# Tuning a minibinder against a Pseudomonadota toxin

The surface our binder covers, on a toxin from Pseudomonadota, includes an exposed strand, the helices beside it and a stretch near the end of the chain.

Here is the target: MPASKRLRISGPARTDLAAIGKYTEREWGADQKRKYLDCIRQCLKSLAQNPALGMHRDDIDQGLKSHPVERHMIFYRESVNEIVIVRILHQSMDVEVNGARS

And here is our starting minibinder, 91 residues long: MTEEEKKRVSLLQAAILMKMANDMDVVRAQIRRLRAEGKGDSPEGRALEEKLRRMNEAWLAVPKEAVRFGSQQPVTDVSEEVWRRIERGEA

The predicted pose of the binder on its target:
């Protein structure tokens, strides 16, 4: 059986992505929005294929994993059959990126 | 504090952090623009640098629990339809 898991997303993570898109389009234009969101989408697909790519983030919340994409950090949870994208936040919001180490 | 209150505080903290990060990116873009014009060391440039420093200090003061996610929130598949809605800003 392929190792790829079902890729699910929470409401808050969808809101995060919409906000990222709006910010990127305002600052850099529609083409850059499309490219940036596509880059994030491909990273989400990679995580569904190999959830072990992420760092364990029990320091933030038990069972949480994180993985960087460009200037953002994907936070997700893995279960037997799926991964759930919990949030996608700017990397400066992650203590690990700003000098705290896990 | 009840579990429901803890979840609300965590969601609020995450929203605050996201807004602050977005606001800092705007300031960073302003600083980059001034530097490209040779005005990085101008009074305007120094004021923006100080503003960014203060924003970062405020960001660092927000508790680490900002990433918490409610366990009963519904989730959906990342389908082509859902992705198109995200691209349109429709969460």
């Amino acid at each position: 059986m392929p190792a790829s898991k079902r890729l699910r997303i929470s409401g808050p993570a969808r809101t995060d992505l919409a906000a990222i898109g709006k910010y990127t389009e305002r600052e850099w234009g529609a083409d850059q929005k499309r490219k940036y969101l596509d880059c994030i989408r491909q990273c989400l697909k990679s995580l569904a294929q190999n959830p072990a790519l992420g760092m364990h983030r029990d320091d933030i919340d038990q069972g949480l994993k994180s993985h960087p994409v460009e200037r953002h950090m994907i936070f997700y949870r893995e279960s037997v059959n799926e991964i759930v994208i919990v949030r996608i936040l700017h990397q400066s919001m992650d203590v690990e990126v700003n000098g705290a180490r896990s | 504090m009840t579990e429901e209150e803890k979840k609300r505080v965590s969601l609020l903290q995450a929203a605050i952090l996201m807004k602050m990060a977005n606001d800092m990116d705007v300031v960073r873009a302003q600083i980059r623009r001034l530097r490209a014009e040779g005005k990085g060391d101008s009074p305007e440039g120094r004021a923006l640098e100080e503003k960014l420093r203060r924003m970062n200090e405020a960001w660092l003061a927000v508790p680490k629990e900002a990433v918490r996610f409610g366990s009963q929130q519904p989730v959906t598949d990342v389908s082509e339809e859902v992705w198109r809605r995200i691209e349109r800003g429709e969460a």

The binder lays a short strand along the target's strand, rests its third helix against the target's helices, and meets target His90 and Met93 with its first helix. Every structure and binding effect here is computed, and would need confirming by experiment.

## Ser71 to Glu, Ala91 to Gly

This mutant scores level with the start, which we keep. Binder position 71 has no steady partner either way. At the binder's tip, glycine stops touching target Thr15 but retains the backbone hydrogen bond to target Arg14.

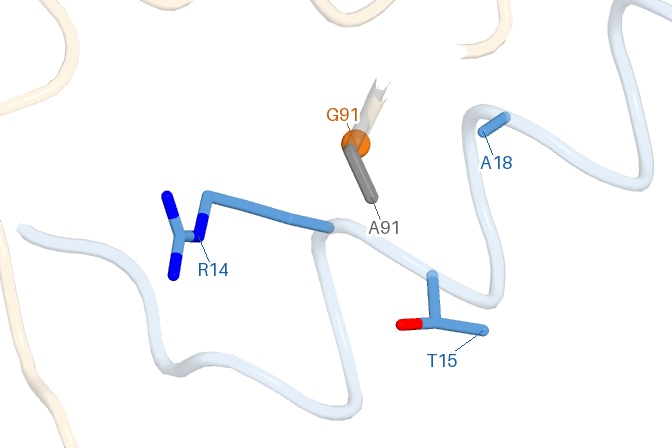
Ala91 to Gly, with the old side chain gray, the new orange, and target Arg14, Thr15 and Ala18 blue. These views use one predicted model apiece and draw its polar contacts as dashes; only those that persist from model to model count as bonds in the text.

## Ala21 to Phe, Asp25 to Asn

These edits are predicted to diminish binding. Both original first-helix residues touch target His90, the aspartate through a hydrogen bond. Now the binder shifts, Phe21 meets target Arg57 instead, and Asn25 has no lasting partner. Added bulk or lost charge could be responsible.

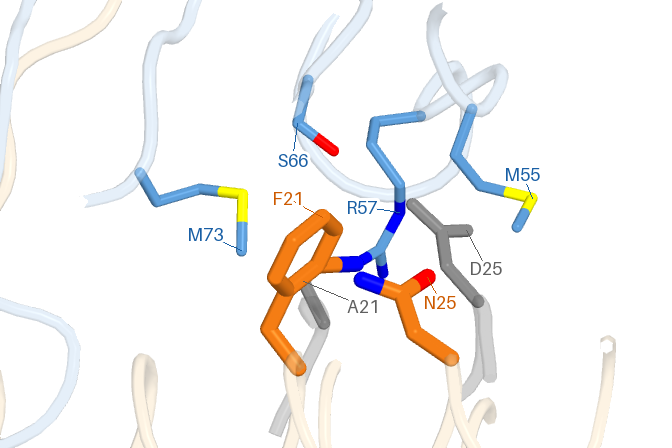
Ala21 to Phe and Asp25 to Asn, with the old binder overlaid on the new pose, near target Met55, Arg57, Ser66 and Met73.

## Asp25 to Gln, Arg32 to Val

The mutant scores below the start. It replaces the aspartate bonded to target His90, and a first-helix arginine with no stable contact. The resulting complex is too uncertain for us to read its contacts.

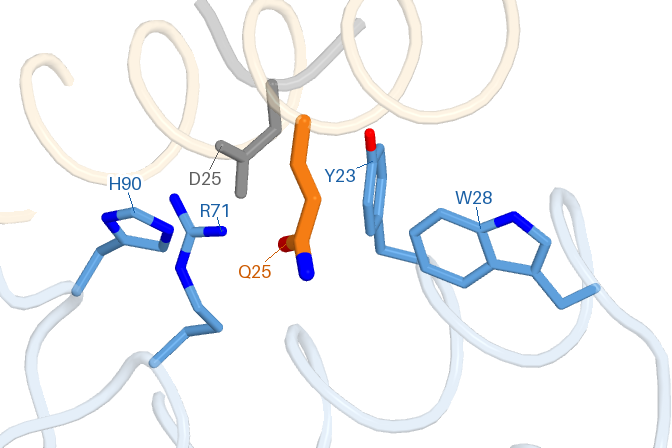
Asp25 to Gln near target Tyr23, Trp28, Arg71 and His90.

## Pro63 to Leu, Thr76 to Val

This pair is predicted to bind far better, and becomes the best design so far. In the second helix, Leu63 reaches target Ile60 and Phe75, where proline had no steady contact. Leucine plausibly suits both the helix and that greasy patch. On the strand, Val76 keeps the backbone pairing with target Ile9 and rests against target Arg14 instead of hydrogen bonding to it. The whole binder also shifts, and we cannot credit either edit alone.

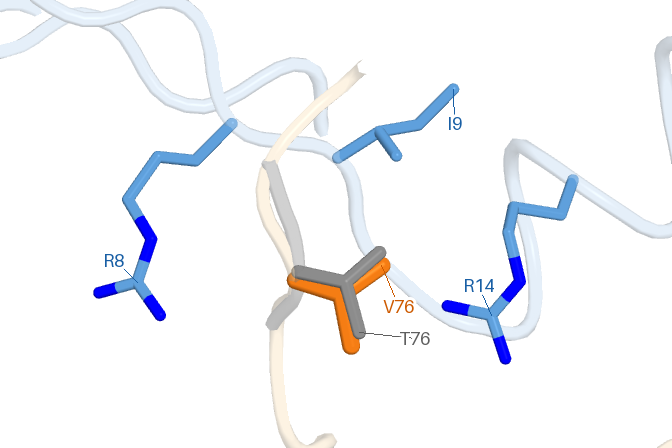
Thr76 to Val beside target Arg8, Ile9 and Arg14.

## Ser10 to Thr, Asn56 to Trp

Predicted binding hardly moves, so we keep neither edit. In the first helix, Thr10 repeats serine's contacts with target Pro12, Thr15 and Arg87. In the second, Trp56 only grazes target Asp94 and Asn98.

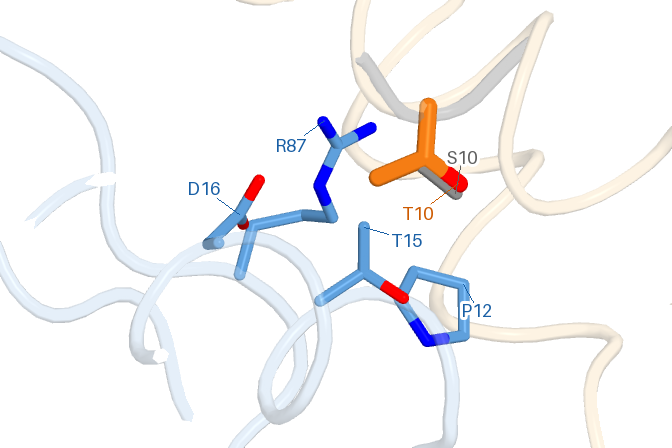
Binder Ser10 to Thr among target Pro12, Thr15, Asp16 and Arg87.

## Asp77 to Glu, Ala91 to Gly

We get a tie with the best design so far. Strand position 77 gives up salt bridges to target Arg6 and Arg8, while Gly91 makes a backbone hydrogen bond to target Arg14. Those bridges seem dispensable here.

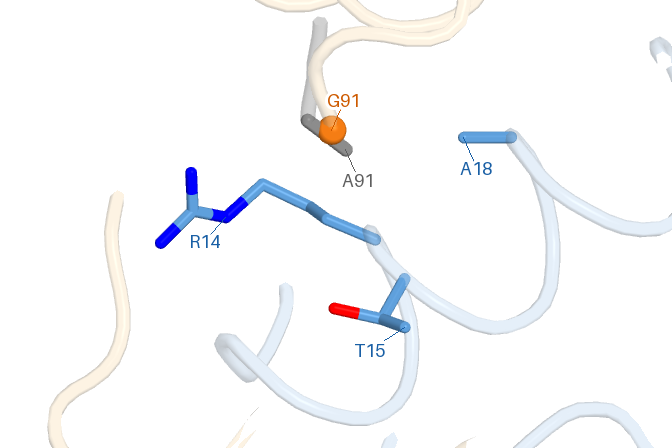
Ala91 to Gly beside target Arg14, Thr15 and Ala18.

## Ser10 to Thr, Gly70 to Ala

This mutant scores about the same as the best design so far. Threonine again stands in for serine. Alanine's methyl group settles against target Pro12, Val86 and Arg87, which the second-helix glycine only brushes, but no benefit shows.

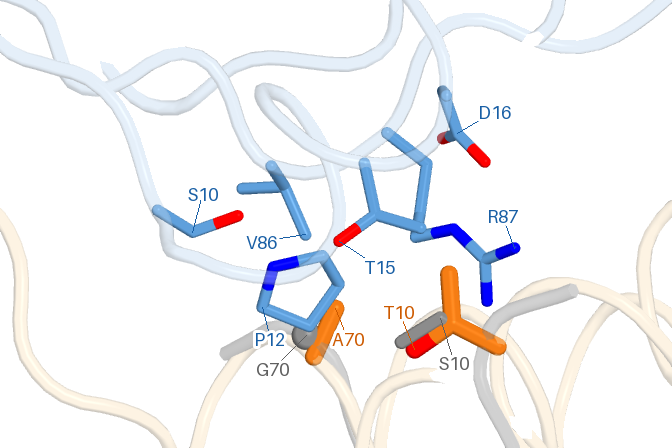
Binder Ser10 to Thr and Gly70 to Ala near target Pro12, Thr15, Val86 and Arg87.

## Trp59 to Lys, Asp77 to Glu

Together these are predicted to boost binding, and both join the best design so far. In the shifted pose, second-helix Trp59 has no steady partner. Lys59 hydrogen bonds to the backbone of target Ser92 and Asp94 and lies against target Val95; a flexible amine suits a loop's exposed carbonyls. The first helix also regains target Met93, while Glu77 bridges only to target Arg6. The earlier tie involving Glu77 points toward the lysine, though no mutant isolates it.

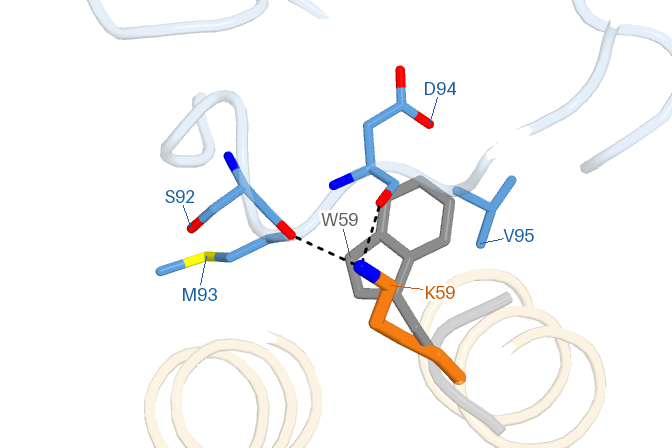
Trp59 to Lys beside target Ser92, Met93, Asp94 and Val95.

## Asn22 to Leu, Gly70 to Ala

Against the updated design, predicted binding is essentially unchanged. First-helix position 22 stays disengaged, and Ala70 again nestles against target Pro12, Val86 and Arg87 without a net gain.

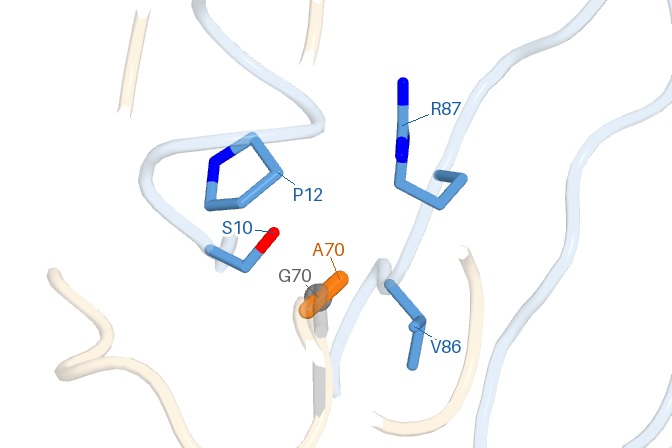
Gly70 to Ala near target Ser10, Pro12, Val86 and Arg87.

## Ser10 to Asp, Ala66 to Trp

This mutant scores far below the best design so far. Asp10 gains a salt bridge to target Arg87 but sits near the negative target Asp16. From the second helix, Trp66 presses onto both, and binder Gln13 loses its hydrogen bond to that arginine. Repulsion and crowding are both plausible causes.

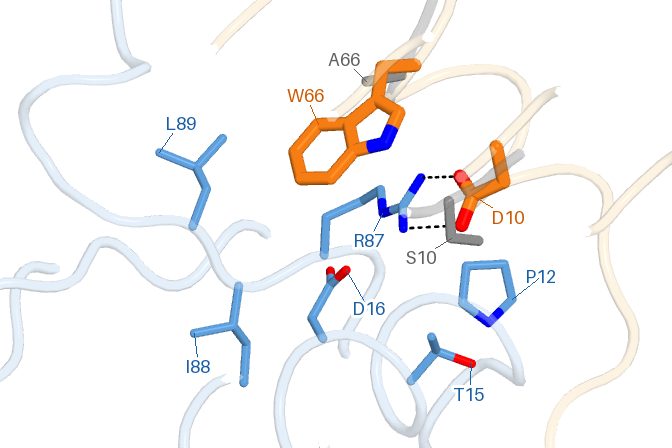
Binder Ala66 to Trp and Ser10 to Asp around target Asp16, Arg87 and Leu89.

## Glu77 to Met, Val78 to Thr

Here the binder is predicted to bind worse. Met77 trades the salt bridge to target Arg6 for contact with target Arg14. Just past the strand, Thr78 loses valine's packing and its backbone pairing with target Leu7, and binder Val76 lets go of target Ile9. The strand appears to be peeling away.

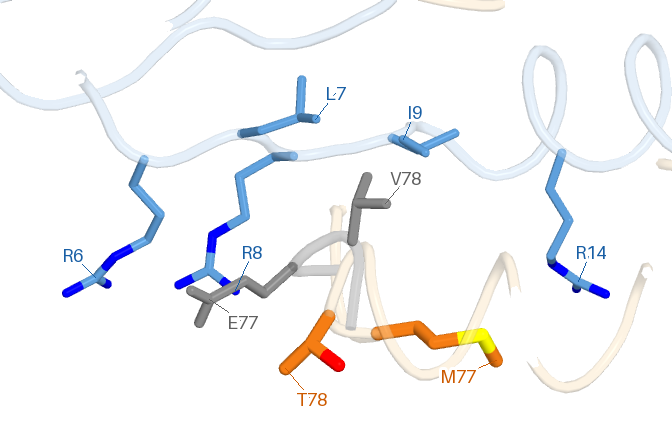
Val78 to Thr and Glu77 to Met along target Arg6, Leu7, Arg8, Ile9 and Arg14.

## Ser71 to Ala, Val76 to Ser

The result is level with the best design so far. Ala71, in the second helix, loses a hydrogen bond to target Arg77, while Ser76 gains one to target Arg14. Backbone pairing with target Ile9 survives, which may matter more than the side chain.

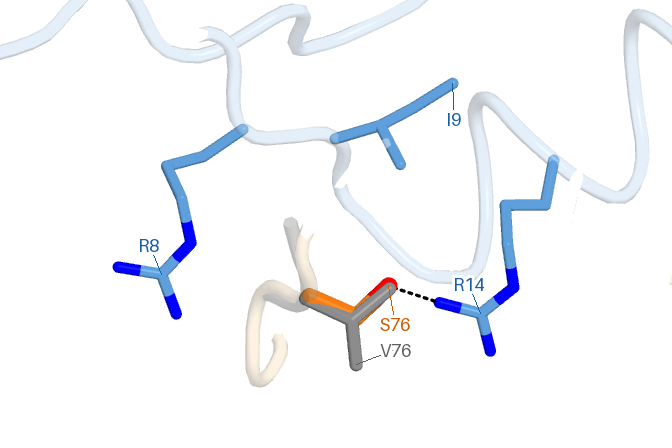
Val76 to Ser beside target Arg8, Ile9 and Arg14.

## Leu63 to Trp, Ala91 to Glu

These edits are predicted to diminish binding sharply. Trp63 still touches target Ile60 and Val95, and adds target Phe75, Leu89 and Met93. Glu91 adds a hydrogen bond to target Thr15, while binder Arg68 loses its salt bridge to target Asp61. The contacts do not readily explain so large a drop, though tryptophan may fit awkwardly.

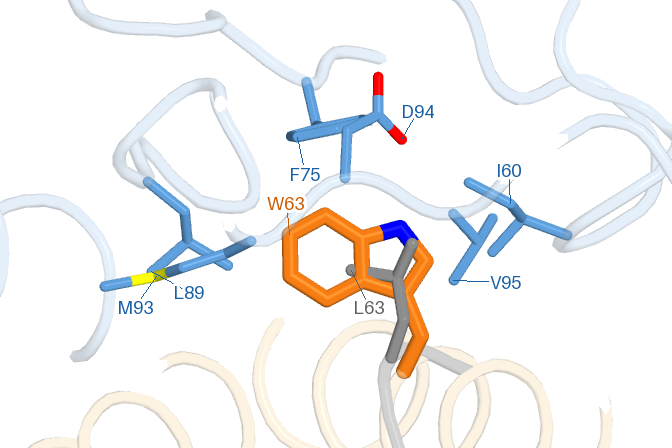
Leu63 to Trp among target Ile60, Phe75, Leu89, Met93 and Val95.

## Arg68 to Tyr, Val75 to Tyr

This mutant scores alongside the best design so far. Second-helix position 68 loses the bridge to target Asp61. On the strand, Tyr75 preserves valine's contacts and adds target Val84. Either the effects cancel or both are small.

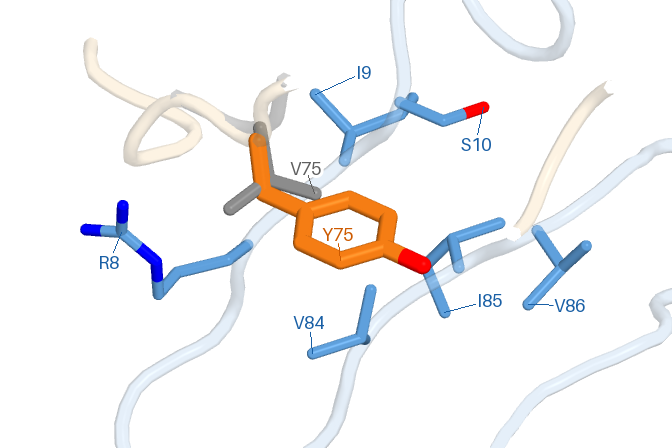
Val75 to Tyr near target Arg8, Ile9, Ser10 and Val84.

## Lys64 to Glu, Glu77 to Phe

Predicted binding holds steady. Second-helix position 64 leans on target Ile60 with either charge, presumably through its carbon chain. Phe77 merely skims the target's strand, again suggesting that the bridge to target Arg6 is optional.

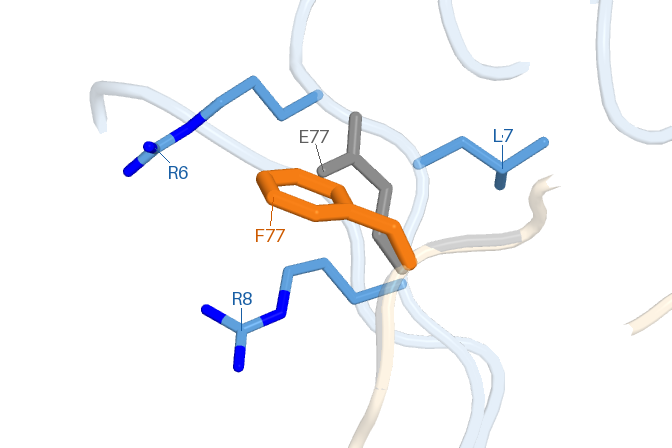
Glu77 to Phe beside target Arg6, Leu7 and Arg8.

## Asn56 to Arg, Arg68 to Met

We see no appreciable change in predicted binding. Arg56 keeps asparagine's hydrogen bond to the backbone of target Glu96 and adds contact with target Val95 and Ser102. Met68 gives up the bridge to target Asp61.

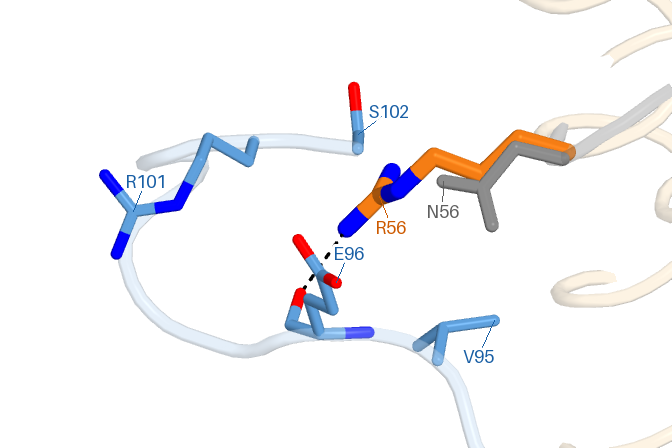
Asn56 to Arg near target Val95, Glu96, Arg101 and Ser102.

## Arg68 to His, Val78 to Glu

The mutant ties with the best design so far. His68 loses target Asp61, and Glu78 forms a salt bridge to target Arg41. Notice that glutamate, unlike threonine earlier, preserves the backbone pairing with target Leu7, so that pairing may count for more than valine itself.

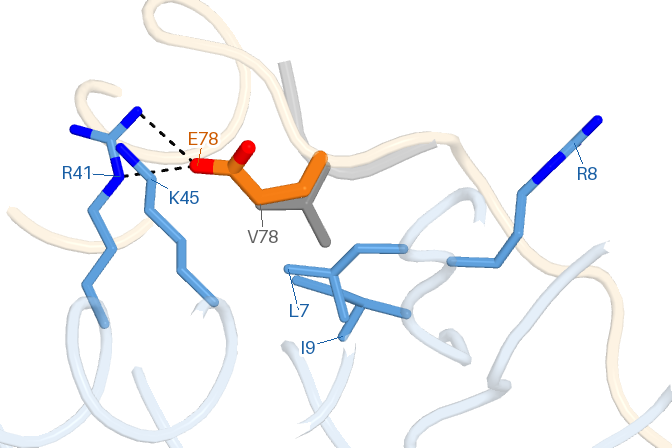
Val78 to Glu near target Leu7, Ile9, Arg41 and Lys45.

## Leu17 to Phe, Ala21 to Leu

This pair scores about even with the best design so far. On the first helix, position 17 moves from target Met93 to Leu89, and position 21 from target Ser92 to His90 and Gln91. The larger side chains seem simply to exchange one set of contacts for another.

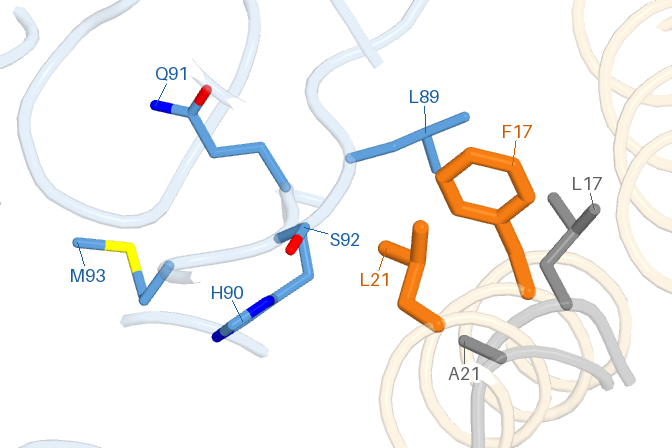
Binder Ala21 to Leu and Leu17 to Phe along target Leu89 through Met93.

## What this target wants from a binder

The best design overall carries Trp59 to Lys, Pro63 to Leu, Thr76 to Val and Asp77 to Glu. It is predicted to bind far better than the start, with a confidently modelled interface.

Its sequence is: MTEEEKKRVSLLQAAILMKMANDMDVVRAQIRRLRAEGKGDSPEGRALEEKLRRMNEAKLAVLKEAVRFGSQQPVVEVSEEVWRRIERGEA

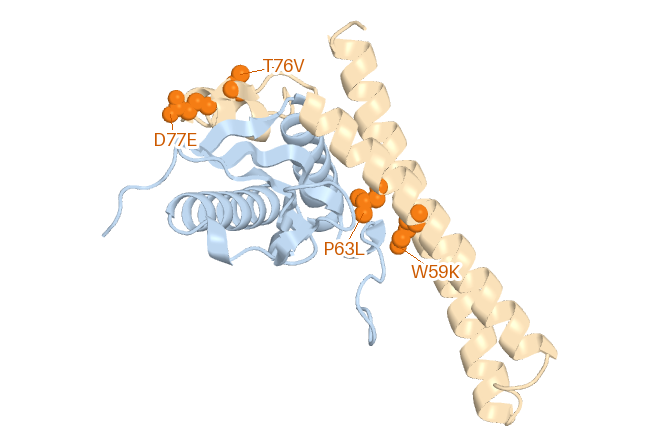
The final complex, target pale blue and binder pale orange, with side chains that differ from the start as orange spheres.

The predictions favor intact backbone pairing from binder positions 76 and 78 to target Ile9 and Leu7, with some freedom in the side chains. On the second helix they favor a medium-sized hydrophobic residue at 63, against target Ile60, and a flexible hydrogen bond donor at 59, although each arrives with a partner edit. Binder Trp83 covers target Leu17, Leu37 and Leu44, but no mutant tests it.

The salt bridges from binder positions 68 and 77 look replaceable. With the caution that every mutant has two edits, the predictions favor keeping binder position 10 small and neutral, retaining Asp25 in the starting pose, and avoiding tryptophan at 63 or 66, glutamate at 91, and anything that unzips the strand.